Client: The site on this GST C-terminal domain-containing protein from Pseudoalteromonas is largely helical and hydrophobic, with scattered polar groups. How does a 70-residue minibinder cover the greasy surface while satisfying those groups?

The target sequence is: MVINMMQKRAESMVLDAVASYFHHATDGLGPALETYQNVACGEKQGEKARQGFVYFNTVLANSAYVAGENFSVADITLYAGLVFAGFAKIAIPRSYHI

The starting binder is: EDALRRLIERLEPNKDEIVRSAPPSSEDREAARSALGRILSPASYAPEKYDEPERTARRFIDLFEAYDDS

Predicted complex (target, then binder):
């Protein structure tokens, strides 16, 4: 139950959110492959992903693994999301400096 | 330091031992392969930046496929 709950949280809060940001609000896989982009949607998902980073950082500050003291699929899902976040370069947008 | 970075550092060098000592269920292995597969396309666009993460993801996928084949 805890493992399934935490895996779904890692998937929705981090992996899916980061992927949406990457495809909608960045160059993604390039203009030939990104045939539809909704920047406002992508930026909202990027914001969700940043909240997910804070959440899982707190979880892992108090536990060896995402769902407790033992490795599980939740750790793999979070790992995938964090790697994707690095590729997508999720950071504070500079375009909002005014 | 950052707990997220510590998790990555624990997983990437220890994949074989981790999977062997706590093998996930068949449903969990499928979910893991799906999640890991999602990062392989972006990694191919910047291989010098993501060489190690791509290798780690492929190794986990291979380990889970081996369990499915047994």
């Amino acid at each position: 139950m805890v493992i399934n709950m935490m895996q779904k949280r890692a998937e929705s809060m981090v992996l899916d959110a980061v992927a949406s940001y990457f495809h909608h609000a960045t160059d993604g896989l390039g203009p030939a492959l990104e045939t539809y982009q909704n920047v406002a949607c992508g930026e909202k998902q990027g914001e969700k992903a940043r909240q997910g980073f804070v959440y899982f950082n707190t979880v892992l500050a108090n536990s060896a693994y995402v769902a407790g003291e033992n490795f599980s699929v939740a750790d793999i899902t979070l790992y995938a999301g964090l790697v994707f976040a690095g590729f997508a370069k999720i950071a504070i947008p500079r375009s909002y400096h005014i | 330091e950052d707990a997220l970075r510590r998790l990555i550092e624990r997983l990437e060098p220890n994949k074989d031992e981790i999977v062997r000592s706590a093998p996930p269920s068949s449903e969990d292995r499928e979910a893991a392969r799906s999640a890991l597969g999602r990062i392989l396309s972006p990694a191919s666009y910047a291989p010098e930046k993501y060489d190690e993460p791509e290798r780690t993801a492929r190794r986990f996928i291979d380990l889970f496929e081996a369990y499915d084949d047994s």

Consultant: Compare each variant with the running best, initially that binder. Every structure and binding outcome here is computed, not measured. Mutated positions belong to the binder, and the residues they touch to the target.

Client: D2, in helix 1, grazes target N57. Is predicted binding diminished in the D2S variant?

Consultant: No; it is greatly enhanced, making this the running best. S2 brushes N57 and Y96, while binder A22 and P24 gain contact with target F71. Shedding a charge may help, but such light contacts hardly explain the gain.

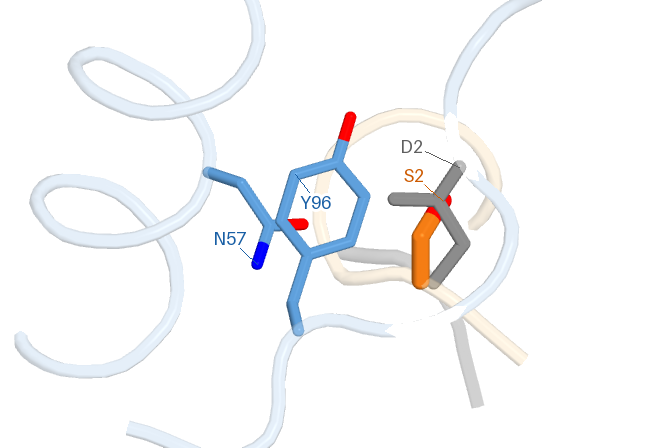
D2S beside target N57 and Y96, with the old side chain gray, the new one orange and target residues blue. These views use one predicted model apiece and draw its polar contacts as dashes; the text follows the consensus of the predictions, so the two can differ.

Client: I18 in helix 2 rests on target F71, and P53 in helix 4 on V83. Should I expect I18D+P53A to boost binding?

Consultant: No, expect a steep decline. No reliable bound arrangement emerges. A carboxylate probably suits the aromatic ring poorly, though the smaller alanine may also contribute.

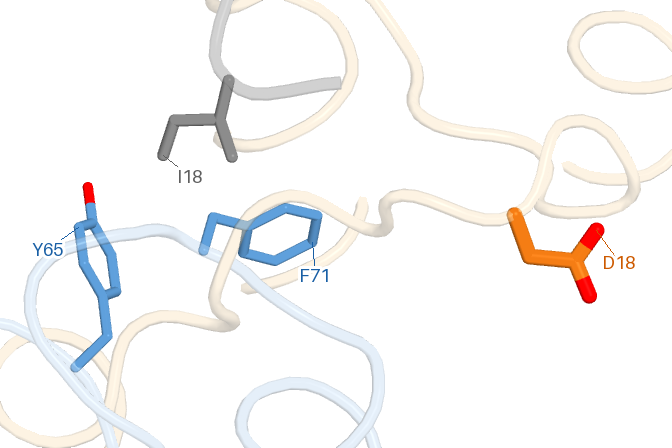
I18D, overlaid on the earlier design's pose, with target Y65 and F71.

Client: L11 in helix 1 contacts target F71 and Y79; I18 contacts F71. Characterise the binding outcome of L11I+I18L.

Consultant: Improved binding is predicted, and both mutations carry forward. I11 adds D75, L18 adds Y65, and binder F60 meets F71 as P24 leaves it. Together, the reshaped hydrophobic side chains seem to fit the aromatic patch better.

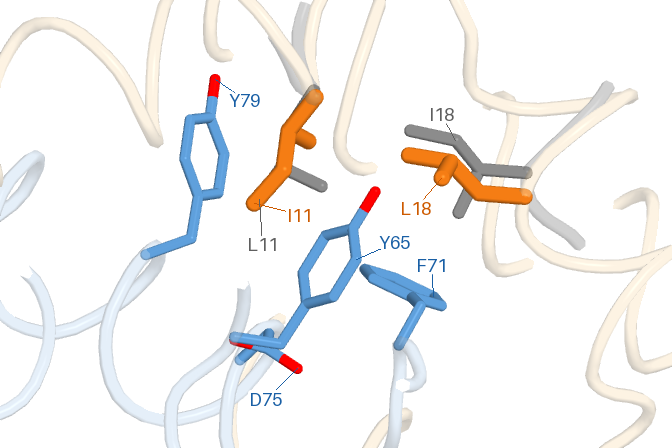
L11I+I18L with target Y65, F71, D75 and Y79.

Client: E12, in helix 1, lies against target Y79 and hydrogen-bonds to it. True or false: E12Q would cost the binder some binding.

Consultant: True, much of the predicted binding is lost. The complex has no dependable placement. Glutamine can still hydrogen-bond, so the reason is unclear.

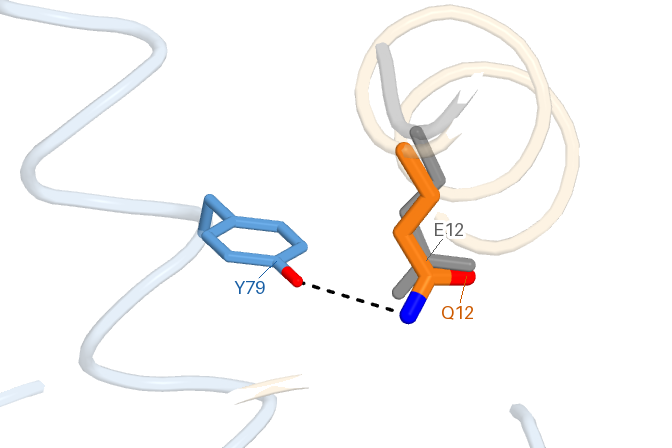
E12Q with target Y79.

Client: L7 in helix 1 touches target L60 and Y65; A31 in helix 3 skims Q7 and V73. Is predicted binding diminished in L7F+A31S?

Consultant: Yes, sharply. F7 keeps L60 but trades Y65 for V66, D75, L78, Y79 and L82, while S31 skims Q7 and K8. The binder shifts, pulling its I8 off Y79 and A35 off T77. The ring may pry neighbours away, though serine's part is unresolved.

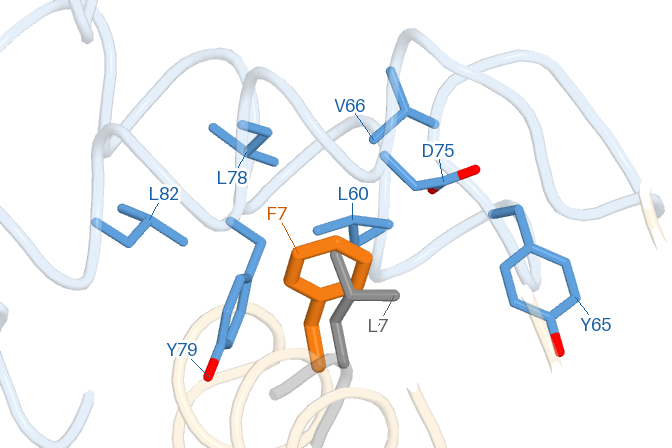
L7F with target L60, Y65, V66, D75, L78, Y79 and L82.

Client: R10 in helix 1 contacts target Y65 and hydrogen-bonds to the A64 backbone. R38 in helix 3 contacts L15 and forms a salt bridge with D16. Should I expect R10G+R38L to boost binding?

Consultant: No, expect a decline. G10 has no lasting contact, L38 keeps only L15, and binder L7 and L18 lose Y65. Either lost polar link could matter, as could glycine's tendency to loosen helices.

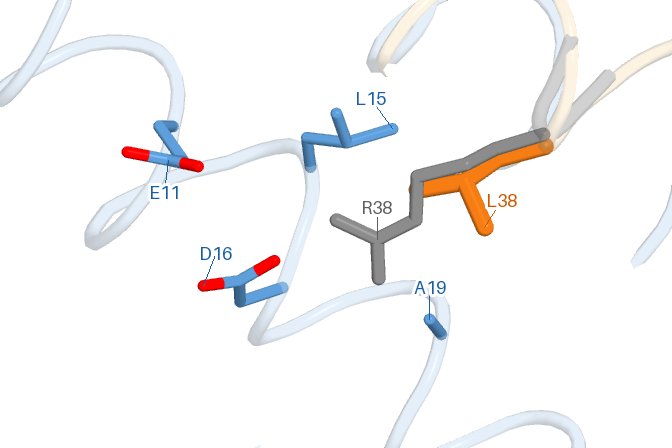
R38L with target E11, L15, D16 and A19.

Client: I39 in helix 3 sits against target A80, V83 and F84. Y50 in helix 4 covers G86 and F87, hydrogen-bonding to their backbone. Characterise I39L+Y50Q.

Consultant: Severely impaired binding is predicted, with no convincing pose. Leucine branches differently and glutamine lacks the ring, so either could spoil the fit.

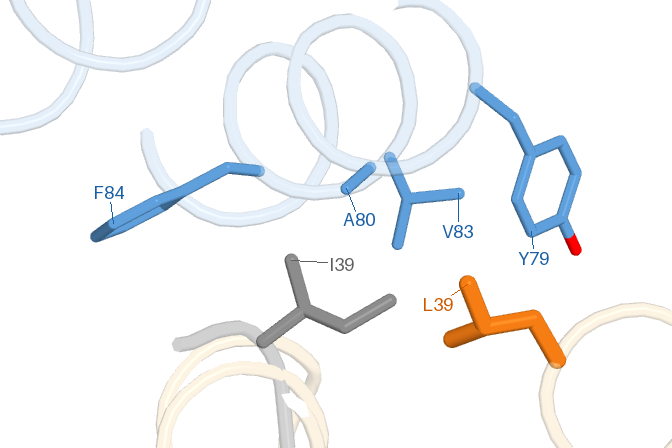
I39L, overlaid on the earlier design's pose, with target Y79, A80, V83 and F84.

Client: A22, in a loop, touches target F71, and Y50 still covers G86 and F87. True or false: A22Y+Y50E would cost some binding.

Consultant: True, the predicted loss is large. The binder finds no clear placement. Tyrosine could crowd the loop, or glutamate could sit badly beside backbone carbonyls and a phenyl ring.

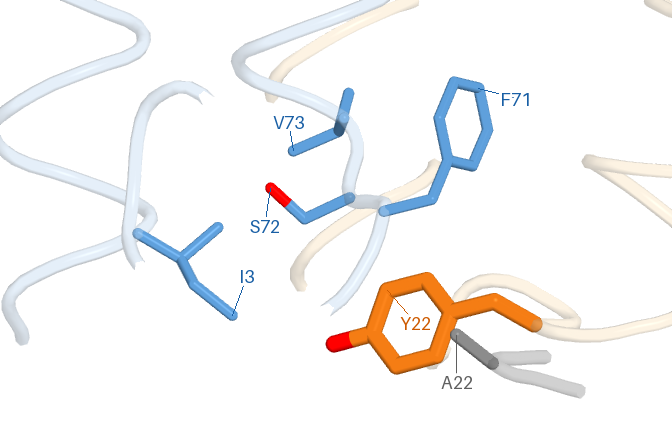
A22Y with target I3, F71, S72 and V73.

Client: A3 in helix 1 touches target L60 and makes a backbone hydrogen bond with N57; E12 bonds to Y79. Is predicted binding diminished in A3S+E12D?

Consultant: Yes, heavily. Yet both positions keep those interactions, so the contacts don't explain it.

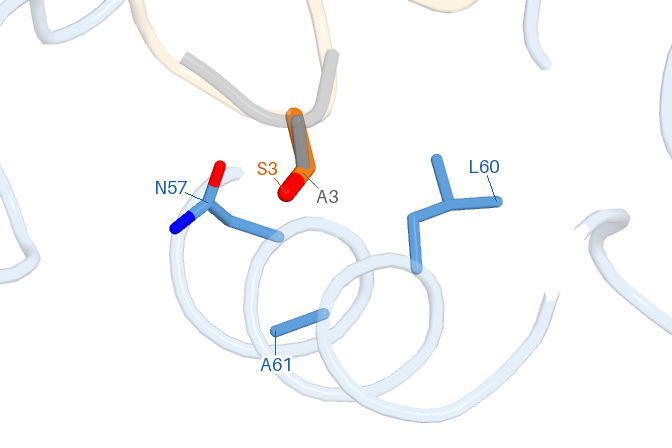
A3S with target N57, L60 and A61.

Client: E1 at the terminus and E54 in helix 4 have no persistent target contacts; A3 meets N57 and L60. Should I expect E1S+A3R+E54Y to boost binding?

Consultant: Yes, a boost is likely, and this becomes the running best. R3 keeps the backbone bond and lies along N57, L60 and A61, although binder L4 loses its bond to N57. S1 and Y54 make no stable contact. Arginine's long chain may help, as may removing two negative charges; credit cannot be assigned.

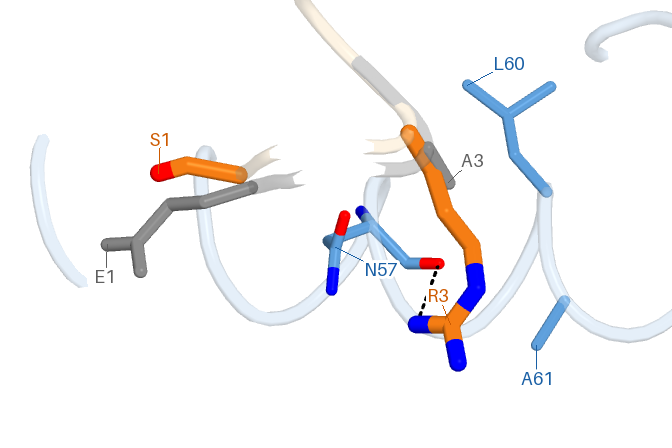
A3R and E1S with target N57, L60 and A61.

Client: E12 still bonds to target Y79. Characterise E12D alone.

Consultant: Greatly impaired binding is predicted. D12 loses steady contact, and binder L7 and L18 leave Y65. The charge is unchanged, which suggests that length matters. Since aspartate kept the bond in the earlier pair and still fared badly, its geometry or weaker helix preference may contribute.

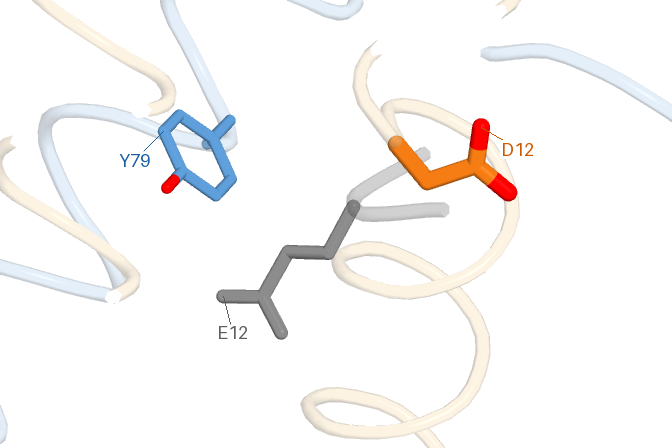
E12D with target Y79.

Client: With that same E12–Y79 bond in the present running best, true or false: E12Q would cost some binding.

Consultant: False; predicted binding is roughly retained, and the running best stays. Q12 keeps the bond and the packing on Y79. The charge therefore looks dispensable here, although the same mutation was costly earlier. Tolerance apparently depends on the rest of the binder.

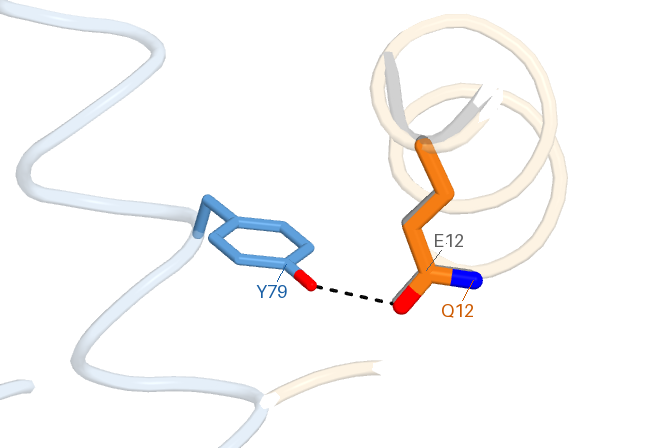
E12Q with target Y79.

Client: E12 bonds to target Y79, while A22 now only grazes F71. Is predicted binding diminished in E12F+A22G?

Consultant: Yes, drastically, leaving no trustworthy pose. Phenylalanine cannot replace that hydrogen bond, and glycine may slacken the loop.

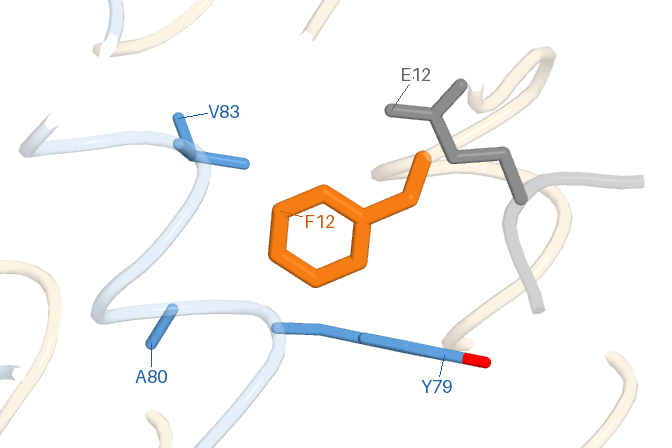
E12F with target Y79, A80 and V83.

Client: I11 contacts target F71 and Y79. In helix 4, K49 brushes I90 and F64 rests on I76. Should I expect I11W+K49F+F64I to boost binding?

Consultant: No, expect a major decline. No well-defined complex appears. Tryptophan may overfill the space between the rings, but the other mutations could share responsibility.

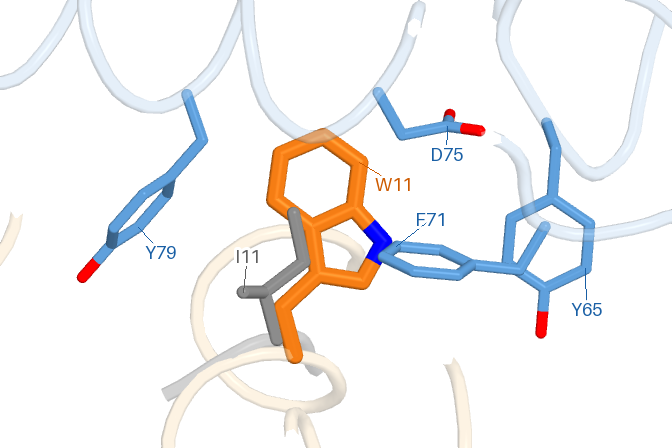
I11W with target Y65, F71, D75 and Y79.

Client: S1 has no regular partner, and L36 in helix 3 touches target I76. Characterise S1Q+L36R.

Consultant: Strongly impaired binding is predicted. Q1 gains a backbone bond with N57, but R36 makes no steady contact. The binder shifts, its A32 and A35 leaving I76 and T77. A charge on this hydrophobic face is the likelier cause.

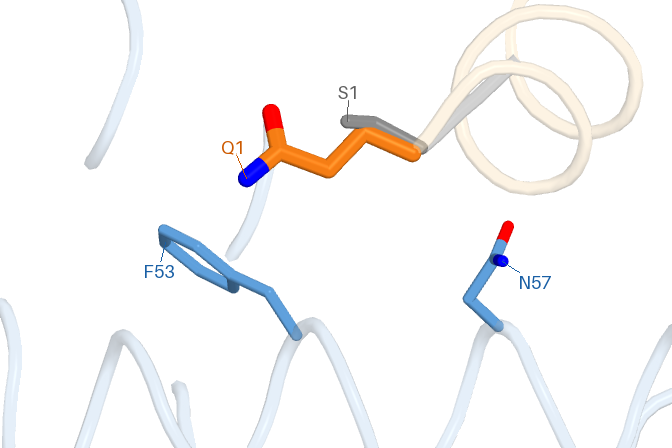
S1Q with target F53 and N57.

Client: S1 remains unpartnered; Y50 contacts target G86, F87 and I90 and bonds to the G86 backbone. True or false: S1L+Y50I would cost some binding.

Consultant: True, predicted binding drops. L1 gains F53, V54 and N57, but I50 keeps only F87. The new terminal packing seemingly cannot make up for tyrosine's ring and hydroxyl.

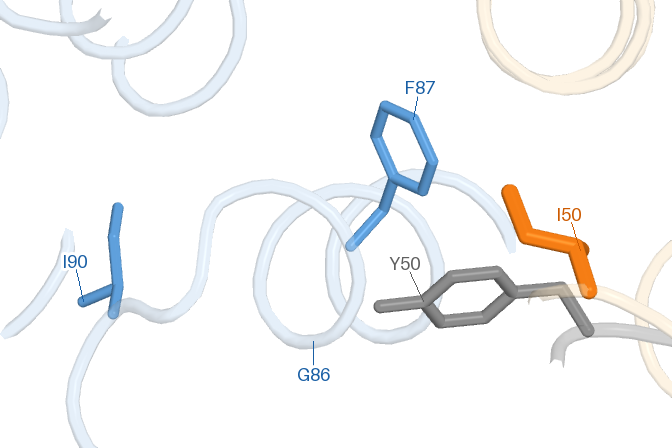
Y50I with target G86, F87 and I90.

Client: L18 touches target Y65 and F71; I39 touches A80, V83 and F84. Is predicted binding diminished in L18D+I39L?

Consultant: Yes, severely, with no credible pose. Aspartate again faces aromatic rings, which is probably unfavorable. Both mutations have appeared in other poor variants, but neither alone.

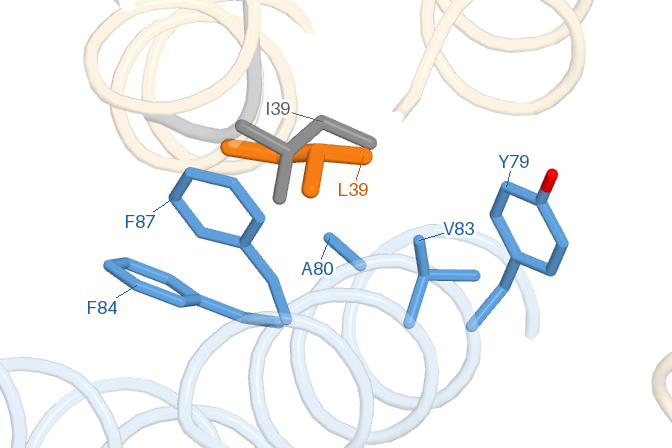
I39L with target Y79, A80, V83, F84 and F87.

Client: T56, in helix 4, lies against target Y79. Should I expect T56E to boost binding?

Consultant: No, expect a decline. E56 only skims Y79. Binder L36 and F60 gain that ring, but P53 loses V83 and L18 loses Y65. A longer, charged side chain probably fits this nonpolar spot less well than compact threonine.

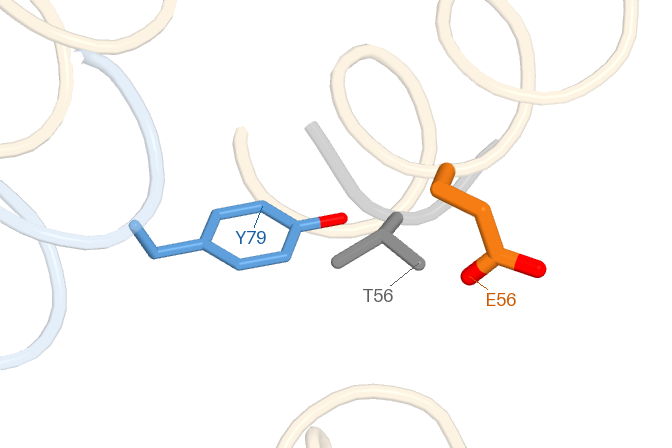
T56E with target Y79.

Client: Which design is best overall?

Consultant: The one carrying E1S+D2S+A3R+L11I+I18L+E54Y. It is predicted to bind far better than the start, with a confidently modelled interface.

Its sequence is: SSRLRRLIERIEPNKDELVRSAPPSSEDREAARSALGRILSPASYAPEKYDEPYRTARRFIDLFEAYDDS

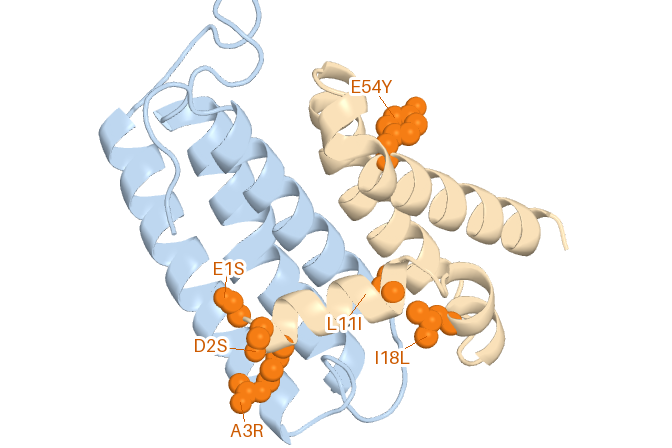
The final complex, with the target pale blue, the binder pale orange and side chains that differ from the start as orange spheres.

Client: What does this target want from a binder?

Consultant: The predictions favor broad, well-fitted hydrophobic coverage. Binder L4, L7 and I8 cover the patch around target F53, L60 and L82, while aliphatic I11 and L18 meet the rings of Y65, F71 and Y79. Binder L36, F60 and F64 gather around target I76, I39 covers A80, V83 and F84, and compact T56 sits against Y79.

They also favor keeping the polar links: binder R10 to the A64 backbone, R38 to D16, and aromatic Y50 to the G86 backbone. Position 12 suits a long hydrogen-bonding side chain for target Y79, with glutamate more dependable than glutamine. The best design has serines at 1 and 2, and arginine at 3 beside target N57.

The predictions argue against aspartate at 12 and glutamate at 56. More tentatively, because these came with other mutations, they disfavor charges at 18 and 36, large rings at 7 and 11, and replacing I39 or Y50.